Student: A lone tyrosine sits beside a proline in a loop of this site. The target is bacterial translation initiation factor IF-1: MRKPRRSSGGGSRGKGRPPREREERAPKEDVIEIDGVVAETLPNAMFRVEIEGGHKVLAHISGKMRMNFIRILPGDAVKVELSPYDLTRGRITSRYK

The starting design is an 89-residue helical minibinder: SEEEEAVARMSEEEKLAEMANQLGVLAVILKEAAKERDVRSFRHFVRFFERDLRLYFPPGSPPYEEVARQQREIVRRYRRELRRRLRAQ

A model of the two together, with the target as the first chain:
């Protein structure tokens, strides 16, 4: 759709500080996002997600997706934000299609 | 700790399967970190894996050394890719 992320970094106008403030979700620290395909649904809104090479990550749906009643089914392509404290766990933040 | 106790209850077969999956996930993570030129994440997950490996197997044991060898191959591959991407701009 129109525009991707123009995460408008911007600004040296103004003068403050340029915004390196991309407005992503803040705060962003050492976040790795990867793509995968849902292999299996599990209880409690958990999902087994298969990533490149057939490896598995256990992910829960983000609170935002849950509040918007996004349904995740096997076969769905998803984006997973990996935990910095457990590399085989993550959070599904988007569903592609 | 609780983590140590949980791992101690695992069979060797379960430990090896878990490490094989973690190696695969690590490869995907380091590939993505190299693509994004994200040096901090790259280093973080290499160190995380090294600590986790010691939780599963004693250093020097045959399974430790085999997993460590595979990890070093993965790290070498994607460190080379990271360096290449850092120079290419």
């Amino acid at each position: 759709m129109r525009k991707p992320r123009r995460s408008s970094g911007g600004g040296s106008r103004g003068k403050g500080r340029p915004p390196r403030e991309r407005e992503e979700r803040a705060p962003k620290e050492d976040v790795i996002e990867i793509d995968g395909v849902v292999a299996e649904t599990l209880p409690n809104a958990m999902f087994r997600v298969e990533i490149e090479g057939g490896h598995k990550v256990l992910a829960h749906i983000s609170g935002k997706m849950r509040m918007n009643f996004i349904r995740i089914l096997p076969g769905d392509a998803v984006k997973v934000e990996l935990s910095p404290y457990d590399l085989t766990r993550g959070r599904i933040t988007s569903r592609y299609k | 700790s609780e983590e140590e106790e949980a791992v101690a209850r695992m069979s060797e077969e379960e430990k090896l399967a878990e490490m094989a999956n973690q190696l695969g996930v690590l490869a995907v993570i380091l590939k993505e970190a190299a693509k994004e030129r994200d040096v901090r994440s790259f280093r973080h997950f290499v160190r995380f894996f090294e600590r986790d490996l010691r939780l599963y197997f004693p250093p020097g044991s045959p399974p430790y050394e085999e997993v460590a060898r595979q990890q070093r191959e993965i790290v070498r591959r994607y460190r080379r890719e990271l360096r290449r991407r850092l120079r290419a701009q």

How do they meet?

Tutor: Binder helix 2 lies across the target's hydrophobic strand residues, while helix 3 reaches that loop. All structures and binding effects here are computed rather than measured. We compare each mutant with the baseline, the best design so far.

Student: Is N21H favourable or unfavourable for binding?

Tutor: Unfavourable, by prediction. Binder Asn21, on helix 2, hydrogen-bonds to the backbone of target Lys56. With histidine, no reliable complex emerges, perhaps because the ring cannot reproduce that bond's geometry.

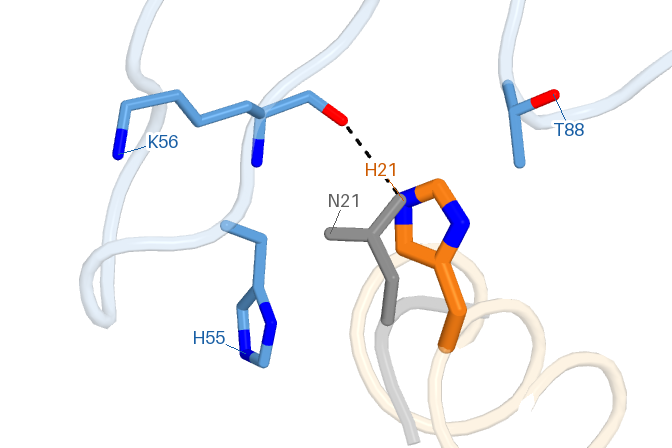
N21H is shown with the old side chain gray, the new one orange, and target His55, Lys56 and Thr88 blue. Only one of the repeated predictions is pictured each time, with dashes for its possible hydrogen bonds; the text goes by what most predictions agree on, which may be fewer bonds.

Student: Could N21Q strengthen binding?

Tutor: No, it is predicted to weaken it, and the binder's placement becomes uncertain. Glutamine keeps the amide but adds a carbon, suggesting that the bond to target Lys56 depends on reach.

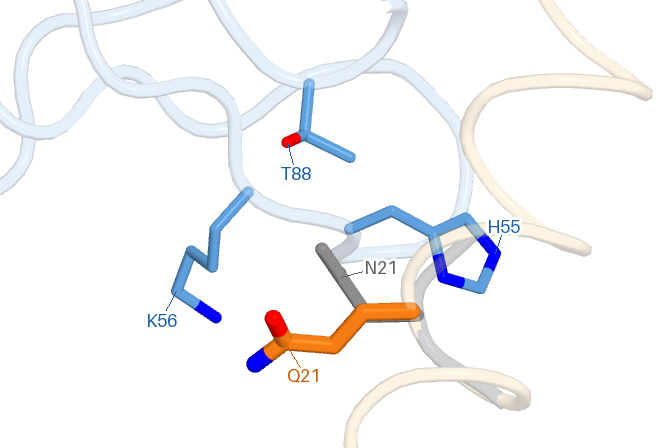
N21Q is overlaid on the baseline pose near target His55, Lys56 and Thr88.

Student: Does F48D damage the interface?

Tutor: Yes, predicted binding suffers. Binder Phe48, on helix 3, rests against target Tyr85, Asp86 and Leu87. Aspartate gives no dependable arrangement, possibly because it brings negative charge near target Asp86.

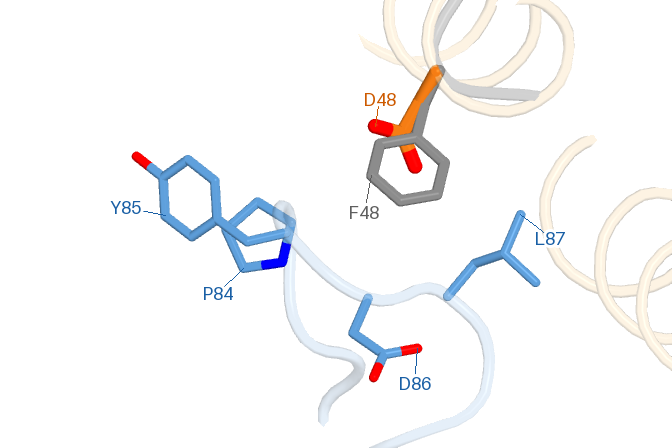
F48D is overlaid on the baseline pose beside target Tyr85, Asp86 and Leu87.

Student: With V28E, does the binder become less sticky?

Tutor: Yes, less sticky as modelled. Binder Val28, on helix 2, nestles against target Ile34, Ile51 and Glu52. The mutant has no clear docking position; a carboxylate probably suits neither the isoleucines nor the neighbouring acid.

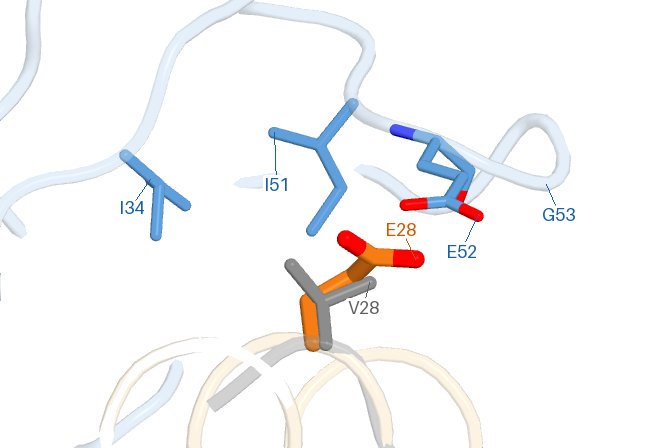
V28E is overlaid on the baseline pose among target Ile34, Ile51 and Glu52.

Student: Is Q70R an upgrade or a downgrade?

Tutor: A predicted downgrade. Binder Gln70, on helix 4, has no consistent contact with the target, yet arginine leaves the complex uncertain. The contacts don't explain this.

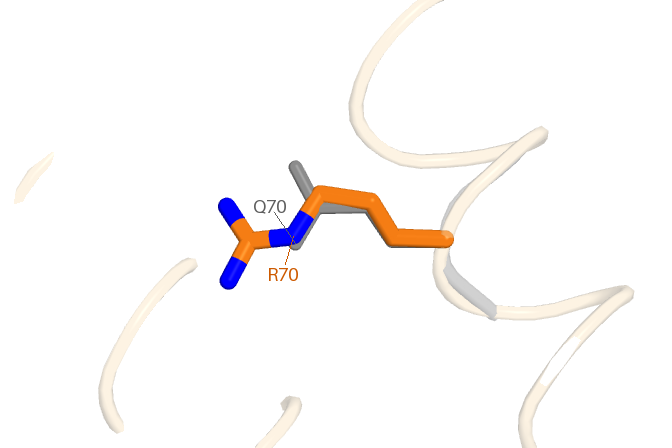
Q70R is shown with no target residue close enough to draw.

Student: Does S41E outperform the baseline?

Tutor: No, it is predicted to underperform. Binder Ser41, on helix 3, lies against target Ile32. Glutamate yields no convincing fit, and may be too large here or be repelled by target Glu29 and Asp30.

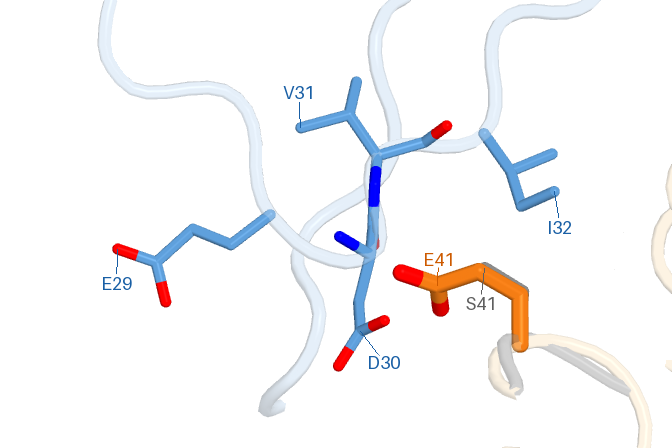
S41E is overlaid on the baseline pose near target Glu29, Asp30 and Ile32.

Student: Is D38N favourable or unfavourable?

Tutor: Strongly favourable in the prediction. Binder Asp38, in a loop, sits close to the like charge of target Asp30. Asparagine is similar in size but neutral, and hydrogen-bonds to the backbone of target Glu29. Trading repulsion for a bond plausibly explains the gain. This mutant becomes the baseline.

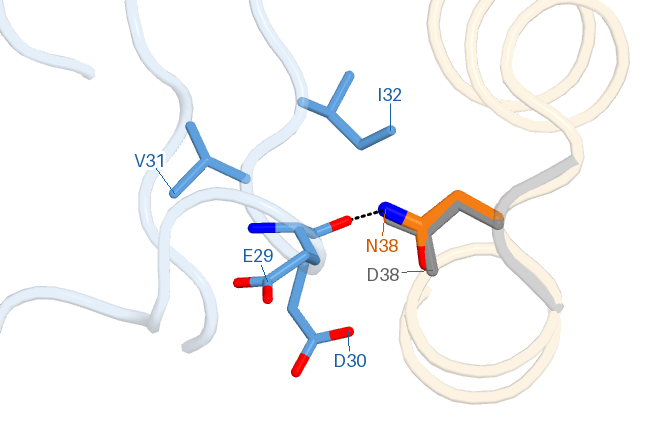
D38N appears beside target Glu29, Asp30, Val31 and Ile32.

Student: Could F45H boost binding?

Tutor: No, predicted binding falls. Binder Phe45, on helix 3, covers target Ser83, Pro84 and Leu87; the more polar histidine keeps only Leu87. The binder shifts, its Arg40 gaining a salt bridge to target Glu29 while its Gln22 leaves target Leu87. Lost hydrophobic cover may outweigh the new bridge.

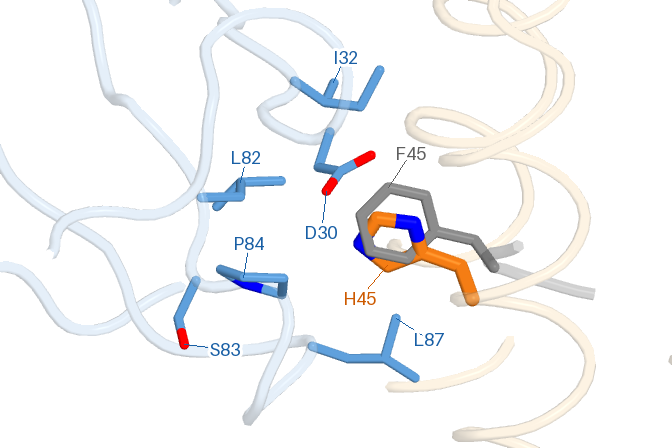
F45H is shown with target Ser83, Pro84 and Leu87.

Student: Can you tell me whether E14D harms the interface?

Tutor: Binding is expected to hold. Neither acid at this helix 2 position engages the target steadily, although the pose moves. The baseline stays.

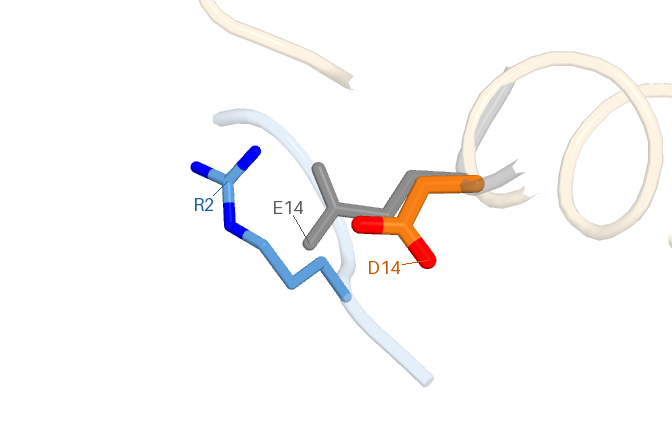
E14D is shown with target Arg2.

Student: Does L55M make the binder less sticky?

Tutor: No, about equally sticky as computed. Neither leucine nor methionine at this helix 3 position makes lasting contact with the target, and the swap isn't kept.

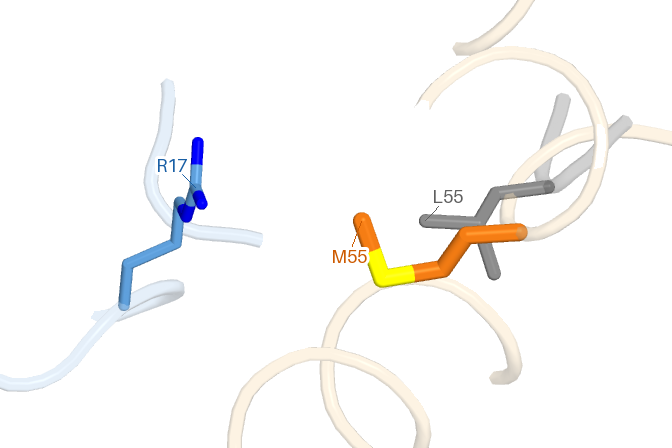
L55M appears with target Arg17.

Student: Is V28L an upgrade or a downgrade?

Tutor: A large predicted downgrade. Leucine meets target Ile34, Ile51 and Glu52 just as valine does, and binder Ile29 even gains contact with target Ile32. Contacts alone don't explain the drop, but since glutamate also loses here, valine's compact, branched shape may matter.

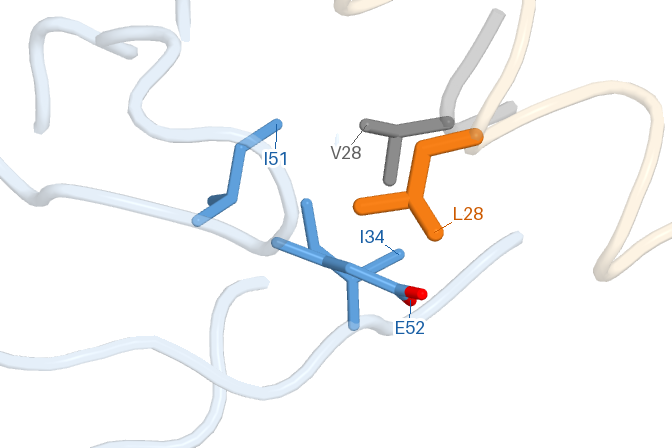
V28L is shown among target Ile34, Ile51 and Glu52.

Student: Is it fair to say H44F outperforms the baseline?

Tutor: No, its predicted binding is far weaker. Binder His44, on helix 3, touches target Pro84 and hydrogen-bonds to its backbone. Phenylalanine leaves the docking unresolved, perhaps because it keeps a bulky ring there with no bond to compensate.

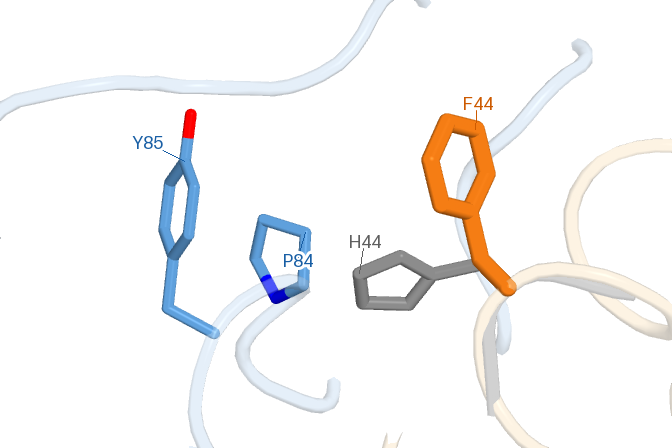
H44F is overlaid on the baseline pose beside target Pro84 and Tyr85.

Student: Is R9Q favourable or unfavourable?

Tutor: Neither; it looks neutral in the prediction. Binder Arg9, on helix 1, has no stable partner on the target, and nor does glutamine. The baseline is unchanged.

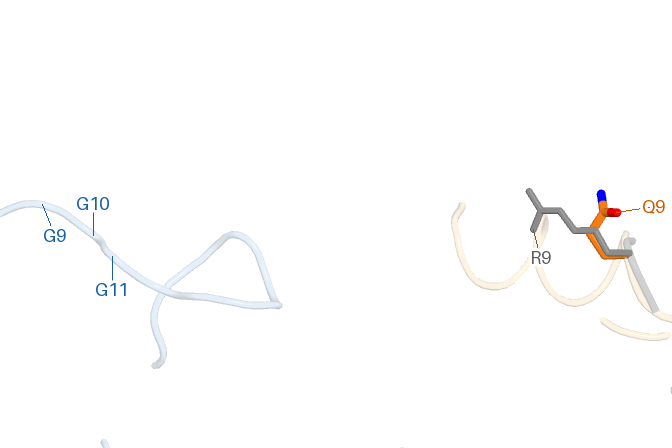
R9Q appears with target Gly9, Gly10 and Gly11.

Student: Could A33I tighten binding?

Tutor: No, it is expected to loosen it. Binder Ala33, on helix 2, only grazes target Ile32, whereas isoleucine presses against it. The pose shifts, and binder Glu32 and Ser41 lose that same target residue, though binder Arg40 gains a salt bridge to target Glu29. The added bulk seems to displace its neighbours.

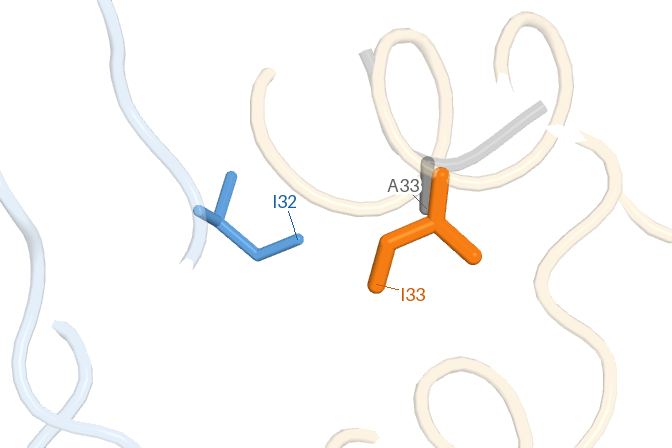
A33I is shown beside target Ile32.

Student: Does H44A damage the interface?

Tutor: No, predicted binding benefits greatly. Alanine gives up the hydrogen bond to target Pro84 but still touches it. The binder resettles: its Ile29, Ser41 and Phe45 gain target Ile32, Asp30 and Leu82, respectively. Meanwhile its Gln22 loses target Leu87 and Thr88, and its Val25 also leaves that leucine. Taken with H44F, this suggests that a ring here obstructs better seating. H44A joins D38N in the baseline.

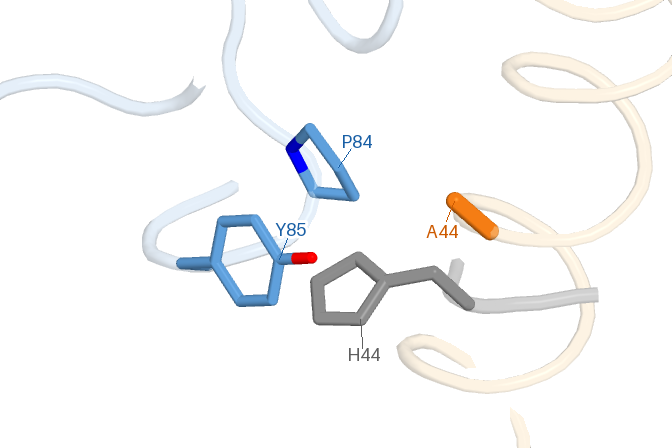
H44A appears beside target Pro84 and Tyr85.

Student: With F48A, does the binder become less sticky?

Tutor: No, it is predicted to become stickier. Binder Phe48 now contacts target Pro84, Tyr85 and Leu87, and alanine drops only the tyrosine. The pose adjusts, and binder Arg51 hydrogen-bonds to the backbone of target Pro84. A small nonpolar residue may let the helix settle without the charge that F48D brings to the starting design. This swap is carried forward.

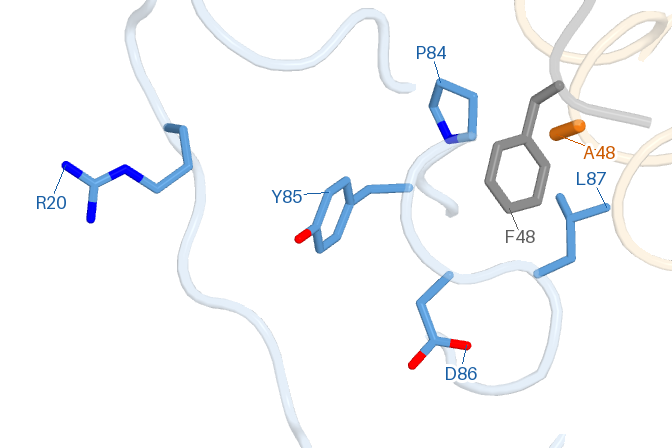
F48A is shown with target Pro84, Tyr85, Asp86 and Leu87.

Student: Is G24Y an upgrade or a downgrade?

Tutor: A downgrade, as modelled. Binder Gly24, on helix 2, just brushes target His55. Tyrosine reaches target Ile51, Glu52, Gly53 and His55, hydrogen-bonding to the backbones of Glu52 and Gly53. However, binder Val28 loses target Glu52, so the new contacts may come at the expense of the existing fit.

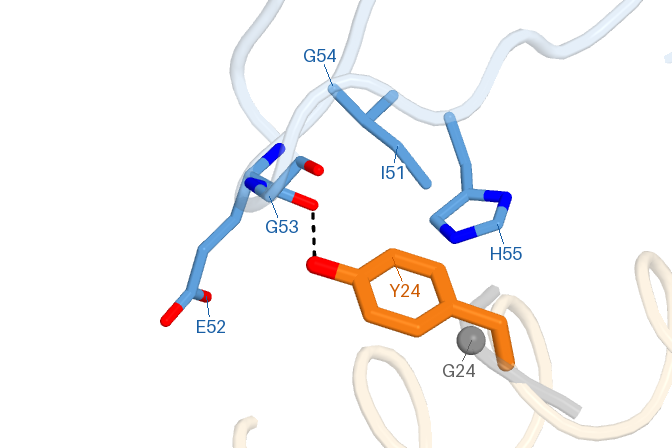
G24Y appears among target Ile51, Glu52, Gly53 and His55.

Student: Does E32F outperform the baseline?

Tutor: No, it underperforms in the prediction. Binder Glu32, on helix 2, lies against target Ile32. Phenylalanine only skims target Ile32 and Glu33, and binder Val28 loses target Ile34. A rigid ring may follow this surface less well than a flexible chain.

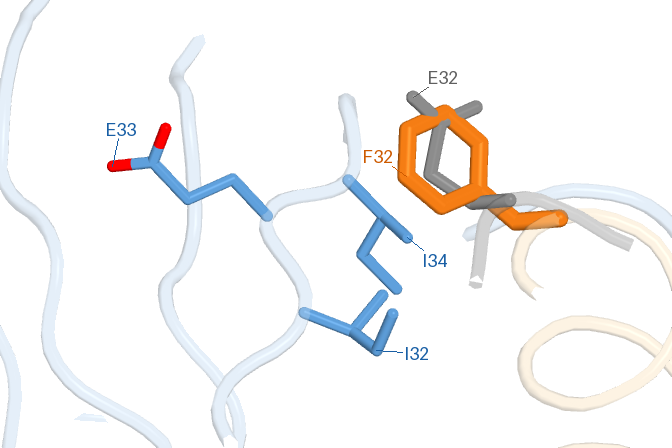
E32F is shown near target Ile32, Glu33 and Ile34.

Student: Which design is best overall?

Tutor: D38N/H44A/F48A, with a confidently modelled interface and far better predicted binding than the start: SEEEEAVARMSEEEKLAEMANQLGVLAVILKEAAKERNVRSFRAFVRAFERDLRLYFPPGSPPYEEVARQQREIVRRYRRELRRRLRAQ

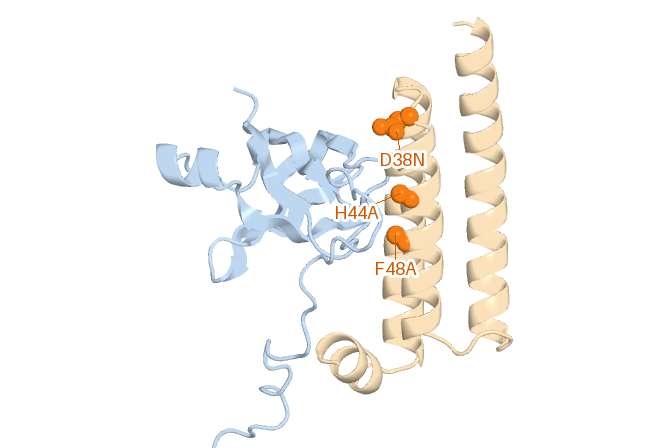
The whole complex shows the target in pale blue and the binder in pale orange, with the D38N/H44A/F48A side chains as orange spheres.

Student: So what does this target want from a binder?

Tutor: The predictions favour a hydrophobic centre. Binder Val25, Val28 and Ile29 cover target Ile32, Ile34, Ile51, Val57 and Leu82, while binder Phe45 spans from target Ile32 to the Pro84 loop. Polar contacts surround them: binder Asn21, Ser41 and Arg51 bond to the backbones of target Lys56, Asp30 and Pro84, and binder Lys31 and Arg40 form salt bridges with target Glu52 and Asp30.

On the binder, they favour asparagine at 21 and 38, valine at 28, phenylalanine at 45, and alanine at 44 and 48. The bond from binder Asn38 is not among the final contacts, so removing the charge may be its lasting contribution. They disfavour acids at 28, 38, 41 and 48, rings at 32 and 44, and extra bulk at 21, 24, 28 and 33, even when that bulk adds contacts.